The starting design was a 78-residue minibinder, modelled with its first two helices lying against a largely acidic patch of helices and loops on the target, a co-chaperone DjlA N-terminal domain-containing protein from Massilia.

Target sequence: MPPNPSIASIRAGLLDEMAAYMERCAEDPDSEPPYGKAEIDECARILDAYAAAIDNLPKPADRAAIMKEVERVVVALNEFDDRAGGVIETEERERLCDIIYLIAKDAGLEADEDITEQWRDW

Starting binder sequence: MSPLERKFFRLLEEGEMPNVLNYLARIAQRTGEEEQLRRAERIRAVWNADPTRATAEAYEAELIEIFYVLLEAEERRQ

In silico complex, binder last:
């Protein structure tokens, strides 16, 4: 199952920008990076688990089943953000929400609104 | 400033009311702060009935008050 090129590009952009930001903060004596490589890798694992769970749904995927997986990934990111000390900021939030939405849309979800809002605390 | 404070004020400034309320409710639940959970859920009900900037502004001070009770409770848990 090849990843959607648009999703893969957004995912790569998110992870690369997180790494670049971490490095810029580490090089600035007046700042401290909000996260390290371990946190970036965990974020990637959470997204990959969600993508795999959606891909494994019976096809055609039921709306309720897709939304259950959306809830699961948002809650995992809530817990990730807590452990990391509140590291999801505007740029990360927008890209994470895009990835979550696009994976759900590719699975057949029809929605025009923020599908994460019910559970997201980041 | 603590990590929780940084996150709360970022949400208050940049997030939406449901995100702030979800955050407070989750801390209230894990700390056992039932009164603060009830306060947050009351504000959610008001927001659901009238989701406007005026409503958010009317409750900002109470959200901050709830947060600091929860922050203190969370710090005692650790």
């Amino acid at each position: 199952m090849p990843p959607n090129p648009s999703i893969a590009s957004i995912r790569a952009g998110l992870l690369d920008e997180m790494a670049a930001y971490m490095e810029r903060c580490a090089e600035d004596p007046d700042s401290e990076p909000p996260y390290g490589k371990a946190e970036i890798d965990e974020c990637a694992r959470i997204l990959d688990a969600y993508a795999a769970a959606i891909d494994n749904l019976p096809k055609p995927a039921d709306r309720a089943a897709i939304m259950k997986e959306v809830e699961r990934v948002v809650v995992a990111l809530n817990e990730f953000d807590d452990r990391a000390g509140g590291v999801i900021e505007t740029e990360e939030r927008e890209r994470l929400c895009d990835i979550i939405y696009l994976i759900a849309k590719d699975a057949g979800l029809e929605a025009d609104e923020d599908i994460t809002e019910q559970w997201r605390d980041w | 400033m603590s990590p929780l404070e940084r996150k709360f004020f970022r949400l208050l400034e940049e997030g939406e009311m449901p995100n702030v309320l979800n955050y407070l409710a989750r801390i209230a639940q894990r700390t056992g702060e039932e009164e603060q959970l009830r306060r947050a859920e009351r504000i959610r009900a008001v927001w659901n009935a009238d989701p406007t900037r005026a409503t958010a502004e009317a409750y900002e001070a109470e959200l901050i008050e709830i947060f600091y009770v929860l922050l203190e409770a969370e710090e005692r848990r650790q």

From helix 1 of the binder, Lys7 formed salt bridges with target Asp81, Asp82 and Asp121, and Arg10 paired with target Glu89. From helix 2, Asn19 and Asn22 hydrogen-bonded to the target's C-terminal loop, while Arg26 and Arg30 reached toward its aspartates. All structures and binding changes described here were computed from predicted interfaces, and none was measured. Each candidate was made from, and compared with, the best design so far, termed the template.

Bearing the Tyr23→Arg substitution, the binder was predicted to bind the target with essentially unchanged strength. The helix 2 tyrosine had rested against target Asp121. Arginine kept that contact, hydrogen-bonded to the same residue's backbone and formed salt bridges with target Asp81, Asp82 and Asp121. However, binder Lys7 rearranged, losing its salt bridge with target Asp82 and approaching the like charge of target Arg93, which may have offset the gains. The template was retained.

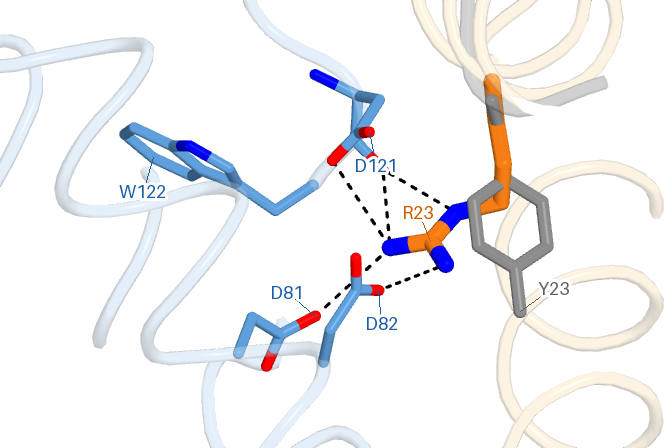
Tyr23→Arg, with the old side chain in gray, the new one in orange, and target Asp81, Asp82, Asp121 and Trp122 in blue. These views use one predicted model apiece and draw its polar contacts as dashes; only those that persist from model to model count as bonds in the text.

Pro3→Tyr counted as a loss for predicted binding. Near the start of helix 1, the proline had lain against target Gly85. The candidate could not be placed reliably on the target, so it is only an inference that a large aromatic ring fitted poorly beside this loop.

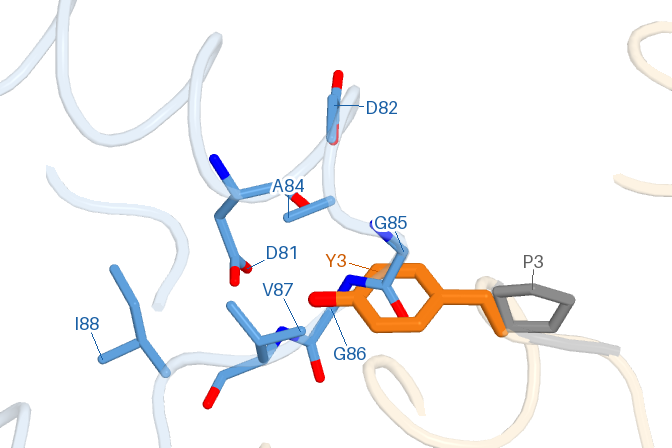
Pro3→Tyr laid onto the template's pose, beside target Ala84, Gly85, Gly86 and their neighbours.

Relative to the template, Arg26→Leu made the design a far poorer predicted binder. From helix 2, the arginine had contacted target Asn78 and paired with target Asp82 and Asp121. No dependable model of the new complex emerged, but a hydrocarbon side chain would presumably have crowded water away from these carboxylates without offering a polar partner in return.

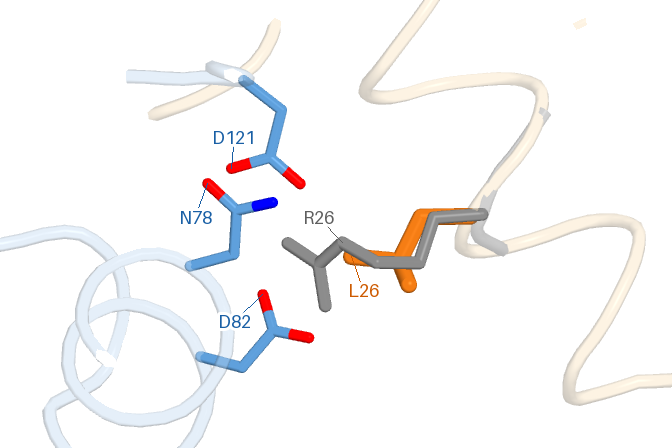
Arg26→Leu superimposed on the template's pose, with target Asn78, Asp82 and Asp121.

When Leu11→Tyr was introduced, computed binding weakened sharply. The helix 1 leucine had nestled against target Asp121 and Trp122. The tyrosine's position remained uncertain, although its longer, rigid side chain may have been too bulky for the space beside the target's C-terminus.

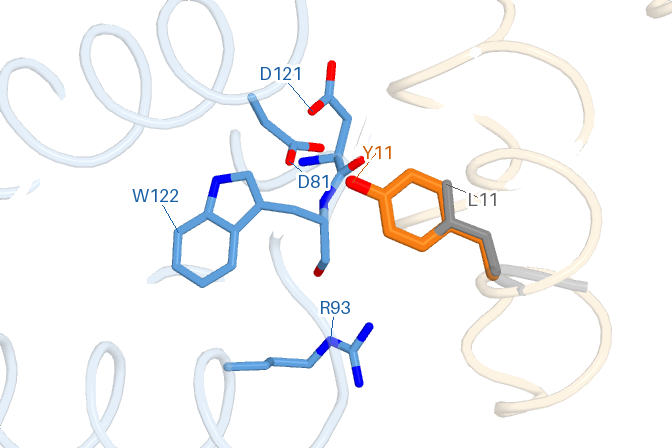
Leu11→Tyr overlaid on the template's pose, with target Asp81, Arg93, Asp121 and Trp122.

In models of the complex, the Arg26→Met candidate bound far less favorably than the template and had no well-defined placement. Methionine is flexible and approaches arginine in length, but cannot replace its salt bridges with target Asp82 and Asp121. Together with the leucine result, this suggested that nonpolar bulk, whether branched or linear, was ill suited to this position.

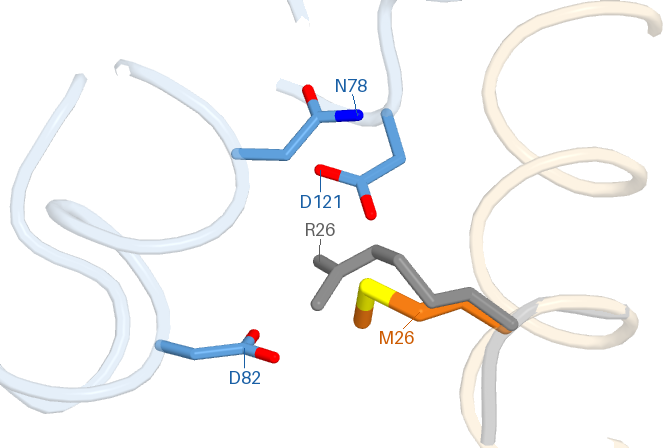
Arg26→Met laid onto the template's pose, facing target Asn78, Asp82 and Asp121.

With the Lys7→Arg substitution, the binder was expected to bind less strongly. Besides bridging the target's aspartates, the helix 1 lysine had packed against target Gly86 and hydrogen-bonded to the backbone of target Asp121. Arginine preserved the charge, so its broad guanidinium group perhaps fitted less well than the compact ammonium group, although the new contacts could not be established.

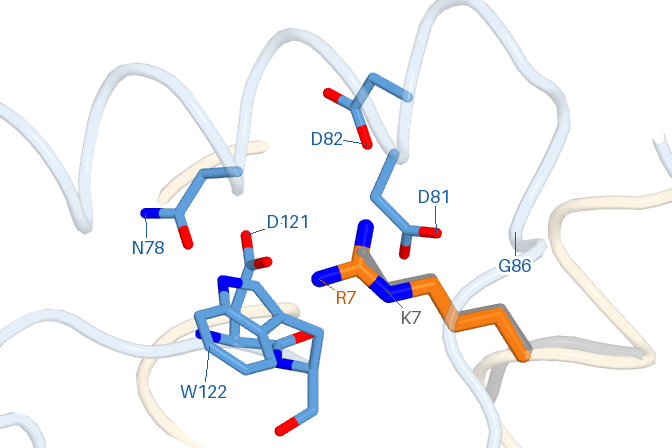
Lys7→Arg superimposed on the template's pose, among target Asn78, Asp81, Asp82, Gly86 and Asp121.

Lys7→Glu amounted to a heavy loss for predicted binding. It reversed the charge of a side chain surrounded by target Asp81, Asp82 and Asp121. Repulsion in place of salt bridges was the likely cause, though no trustworthy structure was available to show it.

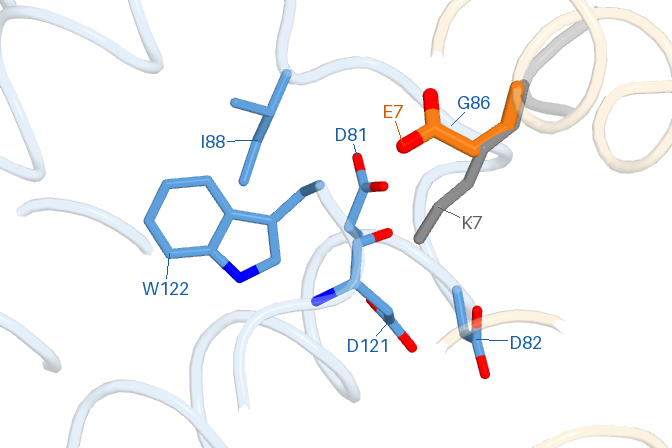
Lys7→Glu overlaid on the template's pose, with target Asp81, Asp82, Asp121 and nearby residues.

Compared with the template, Arg30→Glu gave a poorer predicted binder. The helix 2 arginine had formed a salt bridge with target Asp82, which glutamate would be expected to repel. The candidate's geometry was unresolved, but the penalty was smaller than for charge reversal at binder position 7, perhaps because position 30 met only the edge of the aspartate cluster.

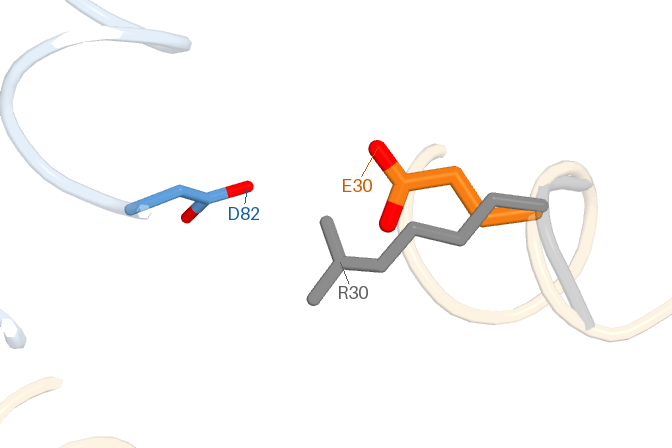
Arg30→Glu laid onto the template's pose, opposite target Asp82.

When Arg6→His was introduced, modelled binding stayed about the same. The helix 1 arginine had hydrogen-bonded to the backbone of target Gly85, whereas histidine only grazed that residue. Binder Arg10 also lost its packing against target Glu89, and binder Glu14 its hydrogen bond to target Thr90. These particular contacts therefore appeared to contribute little. The substitution was not carried forward.

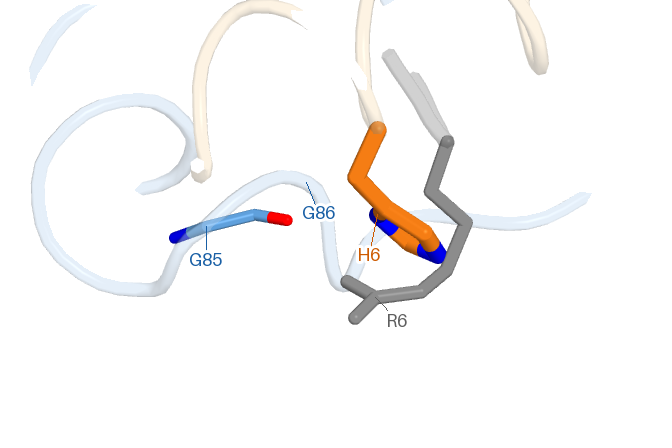
Arg6→His beside target Gly85 and Gly86.

In the calculations, the Asn19→Asp candidate bound much less favorably than the template. The helix 2 asparagine had hydrogen-bonded to target Arg120, including its backbone. Aspartate might seem a natural partner for arginine, but it lacks the amide's hydrogen-bond donor and would bring negative charge near target Glu117 and Asp121. Either effect could have been responsible, and the predicted arrangement was too uncertain to separate them.

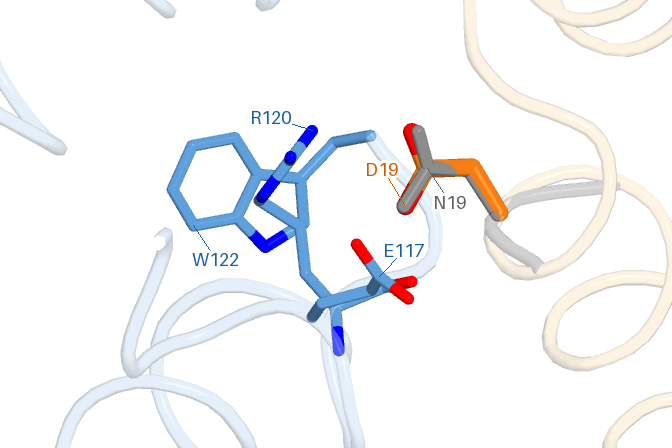
Asn19→Asp superimposed on the template's pose, with target Glu117, Arg120 and Trp122.

Carrying Lys7→Gln, the binder was predicted to bind far less strongly, and its orientation on the target was unclear. Glutamine can donate hydrogen bonds but cannot reproduce lysine's salt bridges with target Asp81, Asp82 and Asp121. Polarity without positive charge thus seemed insufficient here.

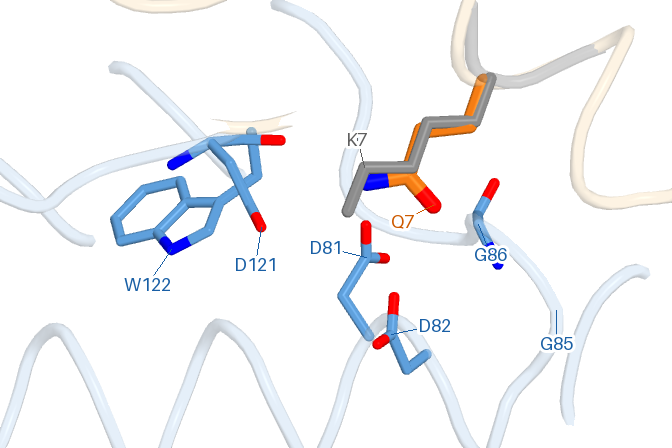
Lys7→Gln overlaid on the template's pose, near target Asp81, Asp82, Gly85, Gly86 and Asp121.

Lys7→Leu ranked as a severe setback for computed binding. Leucine might imitate some of lysine's aliphatic packing against target Gly86, but would leave the surrounding carboxylates without their counter-charge. Although no reliable complex was obtained, the series at this position suggested that charge mattered most and that shape also contributed.

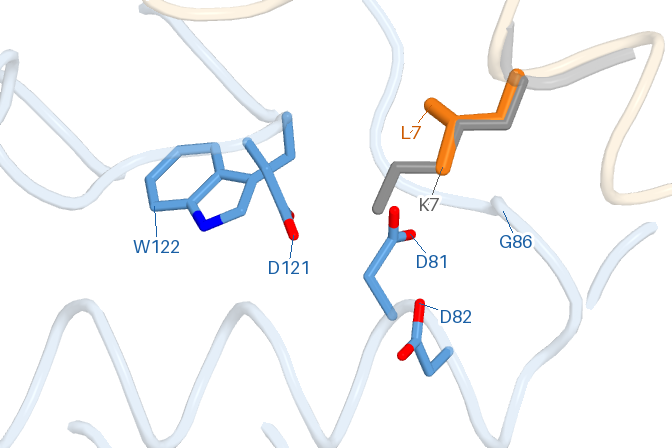
Lys7→Leu laid onto the template's pose, with target Asp81, Asp82, Gly86, Asp121 and Trp122.

Relative to the template, Leu11→Val made the design a better predicted binder. Where leucine had packed against target Asp121 and Trp122, the shorter valine only brushed them. Binder Pro3 also lost contact with target Gly85, and binder Lys7 and Arg10 lost hydrogen bonds to the backbone of target Asp121 and Ile88, respectively. These losses did not explain the gain, although a preference for a small side chain would also fit the tyrosine result. This candidate became the template.

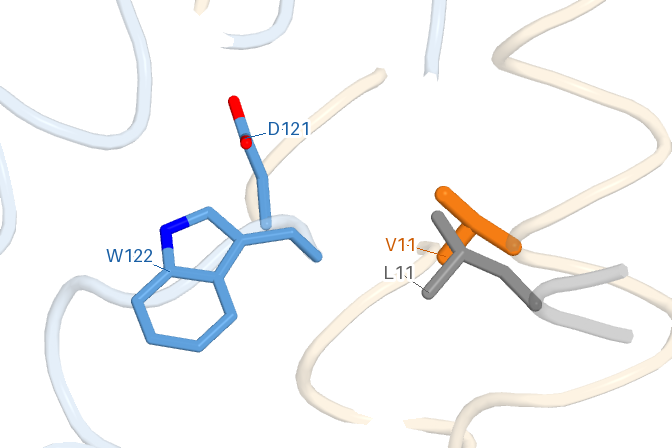
Leu11→Val beside target Asp121 and Trp122.

When Tyr23→Leu was introduced, predicted binding improved. Leucine leaned from helix 2 onto target Asp121 just as tyrosine had, and nothing changed elsewhere, so the contacts offered no clear explanation. A more compact side chain may simply have been easier to accommodate. The substitution was carried forward alongside binder Val11.

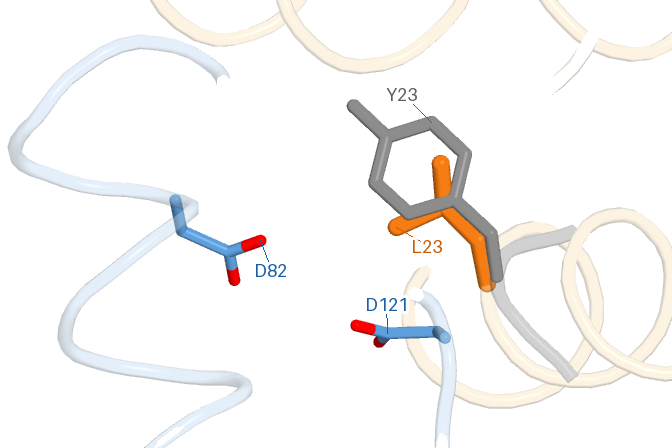
Tyr23→Leu with target Asp82 and Asp121.

In models of the complex, the Arg26→Asn candidate bound more favorably than the template. Arginine's salt bridges with target Asp82 and Asp121 gave way to a hydrogen bond from asparagine to Asp121. Meanwhile, binder Leu4 came to rest on target Asp82, and binder Val11 lost its contact with target Asp121. Positive charge was evidently dispensable at position 26 in this background. The contrast with leucine and methionine, both tried on the starting design, suggested that a hydrogen-bond donor was what mattered. This candidate became the template.

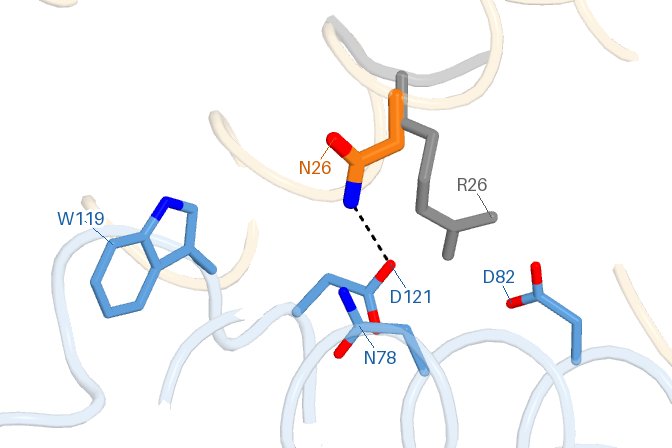
Arg26→Asn among target Asn78, Asp82, Trp119 and Asp121.

Bearing Arg6→Leu, the binder was expected to bind much less strongly. In the template, this helix 1 arginine lay against target Gly85, but the leucine's contacts could not be assigned. Since histidine had been tolerated in the starting design, the position may have needed a polar group beside the target's backbone more than it needed arginine itself.

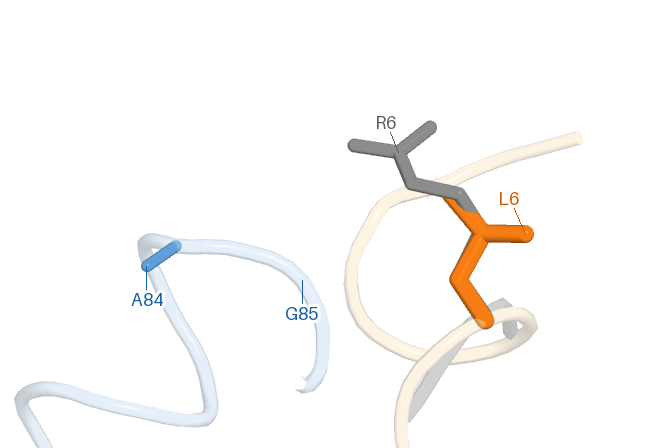
Arg6→Leu superimposed on the template's pose, next to target Ala84 and Gly85.

Leu23→His proved roughly neutral for predicted binding. Histidine maintained the packing against target Asp121 and added a hydrogen bond to target Asp82, while binder Asn26 gained one to the backbone of target Trp119. However, binder Lys7 lost its hydrogen bond to the backbone of target Asn78 and its packing against target Asp82. As with arginine at this position, the new polar contacts appeared to come at the lysine's expense. Leucine was retained.

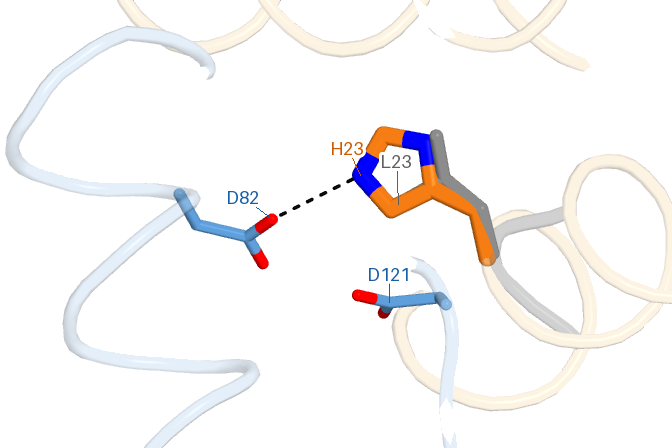
Leu23→His facing target Asp82 and Asp121.

Against the template, Arg10→Trp produced a far poorer predicted binder. The helix 1 arginine had hydrogen-bonded to the backbone of target Gly86 and lain along target Glu89, forming a salt bridge with it. A neutral, bulky indole could not preserve that ion pair and may have crowded the loop, though the modelling gave no firm placement.

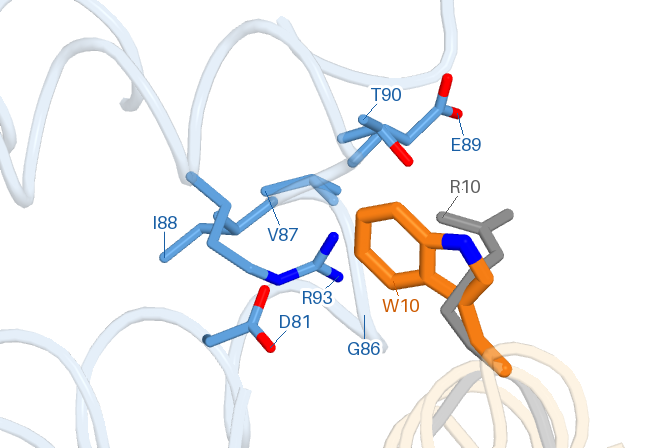
Arg10→Trp overlaid on the template's pose, with target Asp81, Gly86 through Thr90, and Arg93.

When Glu14→Leu was introduced, computed binding weakened greatly, and the bound arrangement became uncertain. In the template, the helix 1 glutamate made only glancing contact with target Glu89, Thr90 and Arg93, too little to explain so large an effect. Loss of a longer-range attraction to target Arg93 was one possibility. The template was kept.

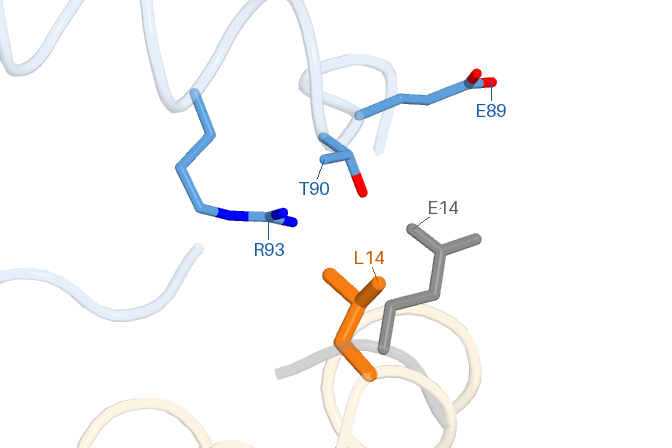
Glu14→Leu laid onto the template's pose, near target Glu89, Thr90 and Arg93.

The best design overall carried Leu11→Val/Tyr23→Leu/Arg26→Asn. It was predicted to bind far better than the starting design, and its interface was modelled with confidence.

Final binder sequence: MSPLERKFFRVLEEGEMPNVLNLLANIAQRTGEEEQLRRAERIRAVWNADPTRATAEAYEAELIEIFYVLLEAEERRQ

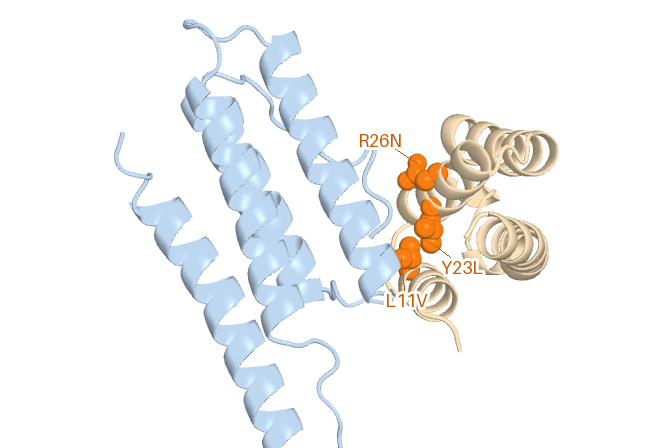
The whole final complex, with the target in pale blue, the binder in pale orange, and the side chains introduced by Leu11→Val/Tyr23→Leu/Arg26→Asn as orange spheres.

Taken together, the predictions favored a binder that met the target's carboxylates with well-placed positive charges: lysine at position 7 among target Asp81, Asp82 and Asp121, arginine at 10 against target Glu89, and arginine at 30 beside target Asp82. Along the target's C-terminal loop they favored neutral amides, with binder Asn19 bonding to the backbone of target Arg120 and binder Asn26 to target Asp121. Binder Asn22 also engaged that loop's backbone, but was never varied. Compact side chains were preferred nearby, namely valine at binder position 11 and leucine or histidine at 23, along with a polar residue at 6 and the existing glutamate at 14.

The predictions disfavored acidic residues at binder positions 7, 19 and 30, large aromatic rings at 3, 10 and 11, and aliphatic replacements at 6, 7, 14 and 26. Extra polar contacts that disturbed binder Lys7 brought no predicted benefit, and even arginine did not match lysine at that position.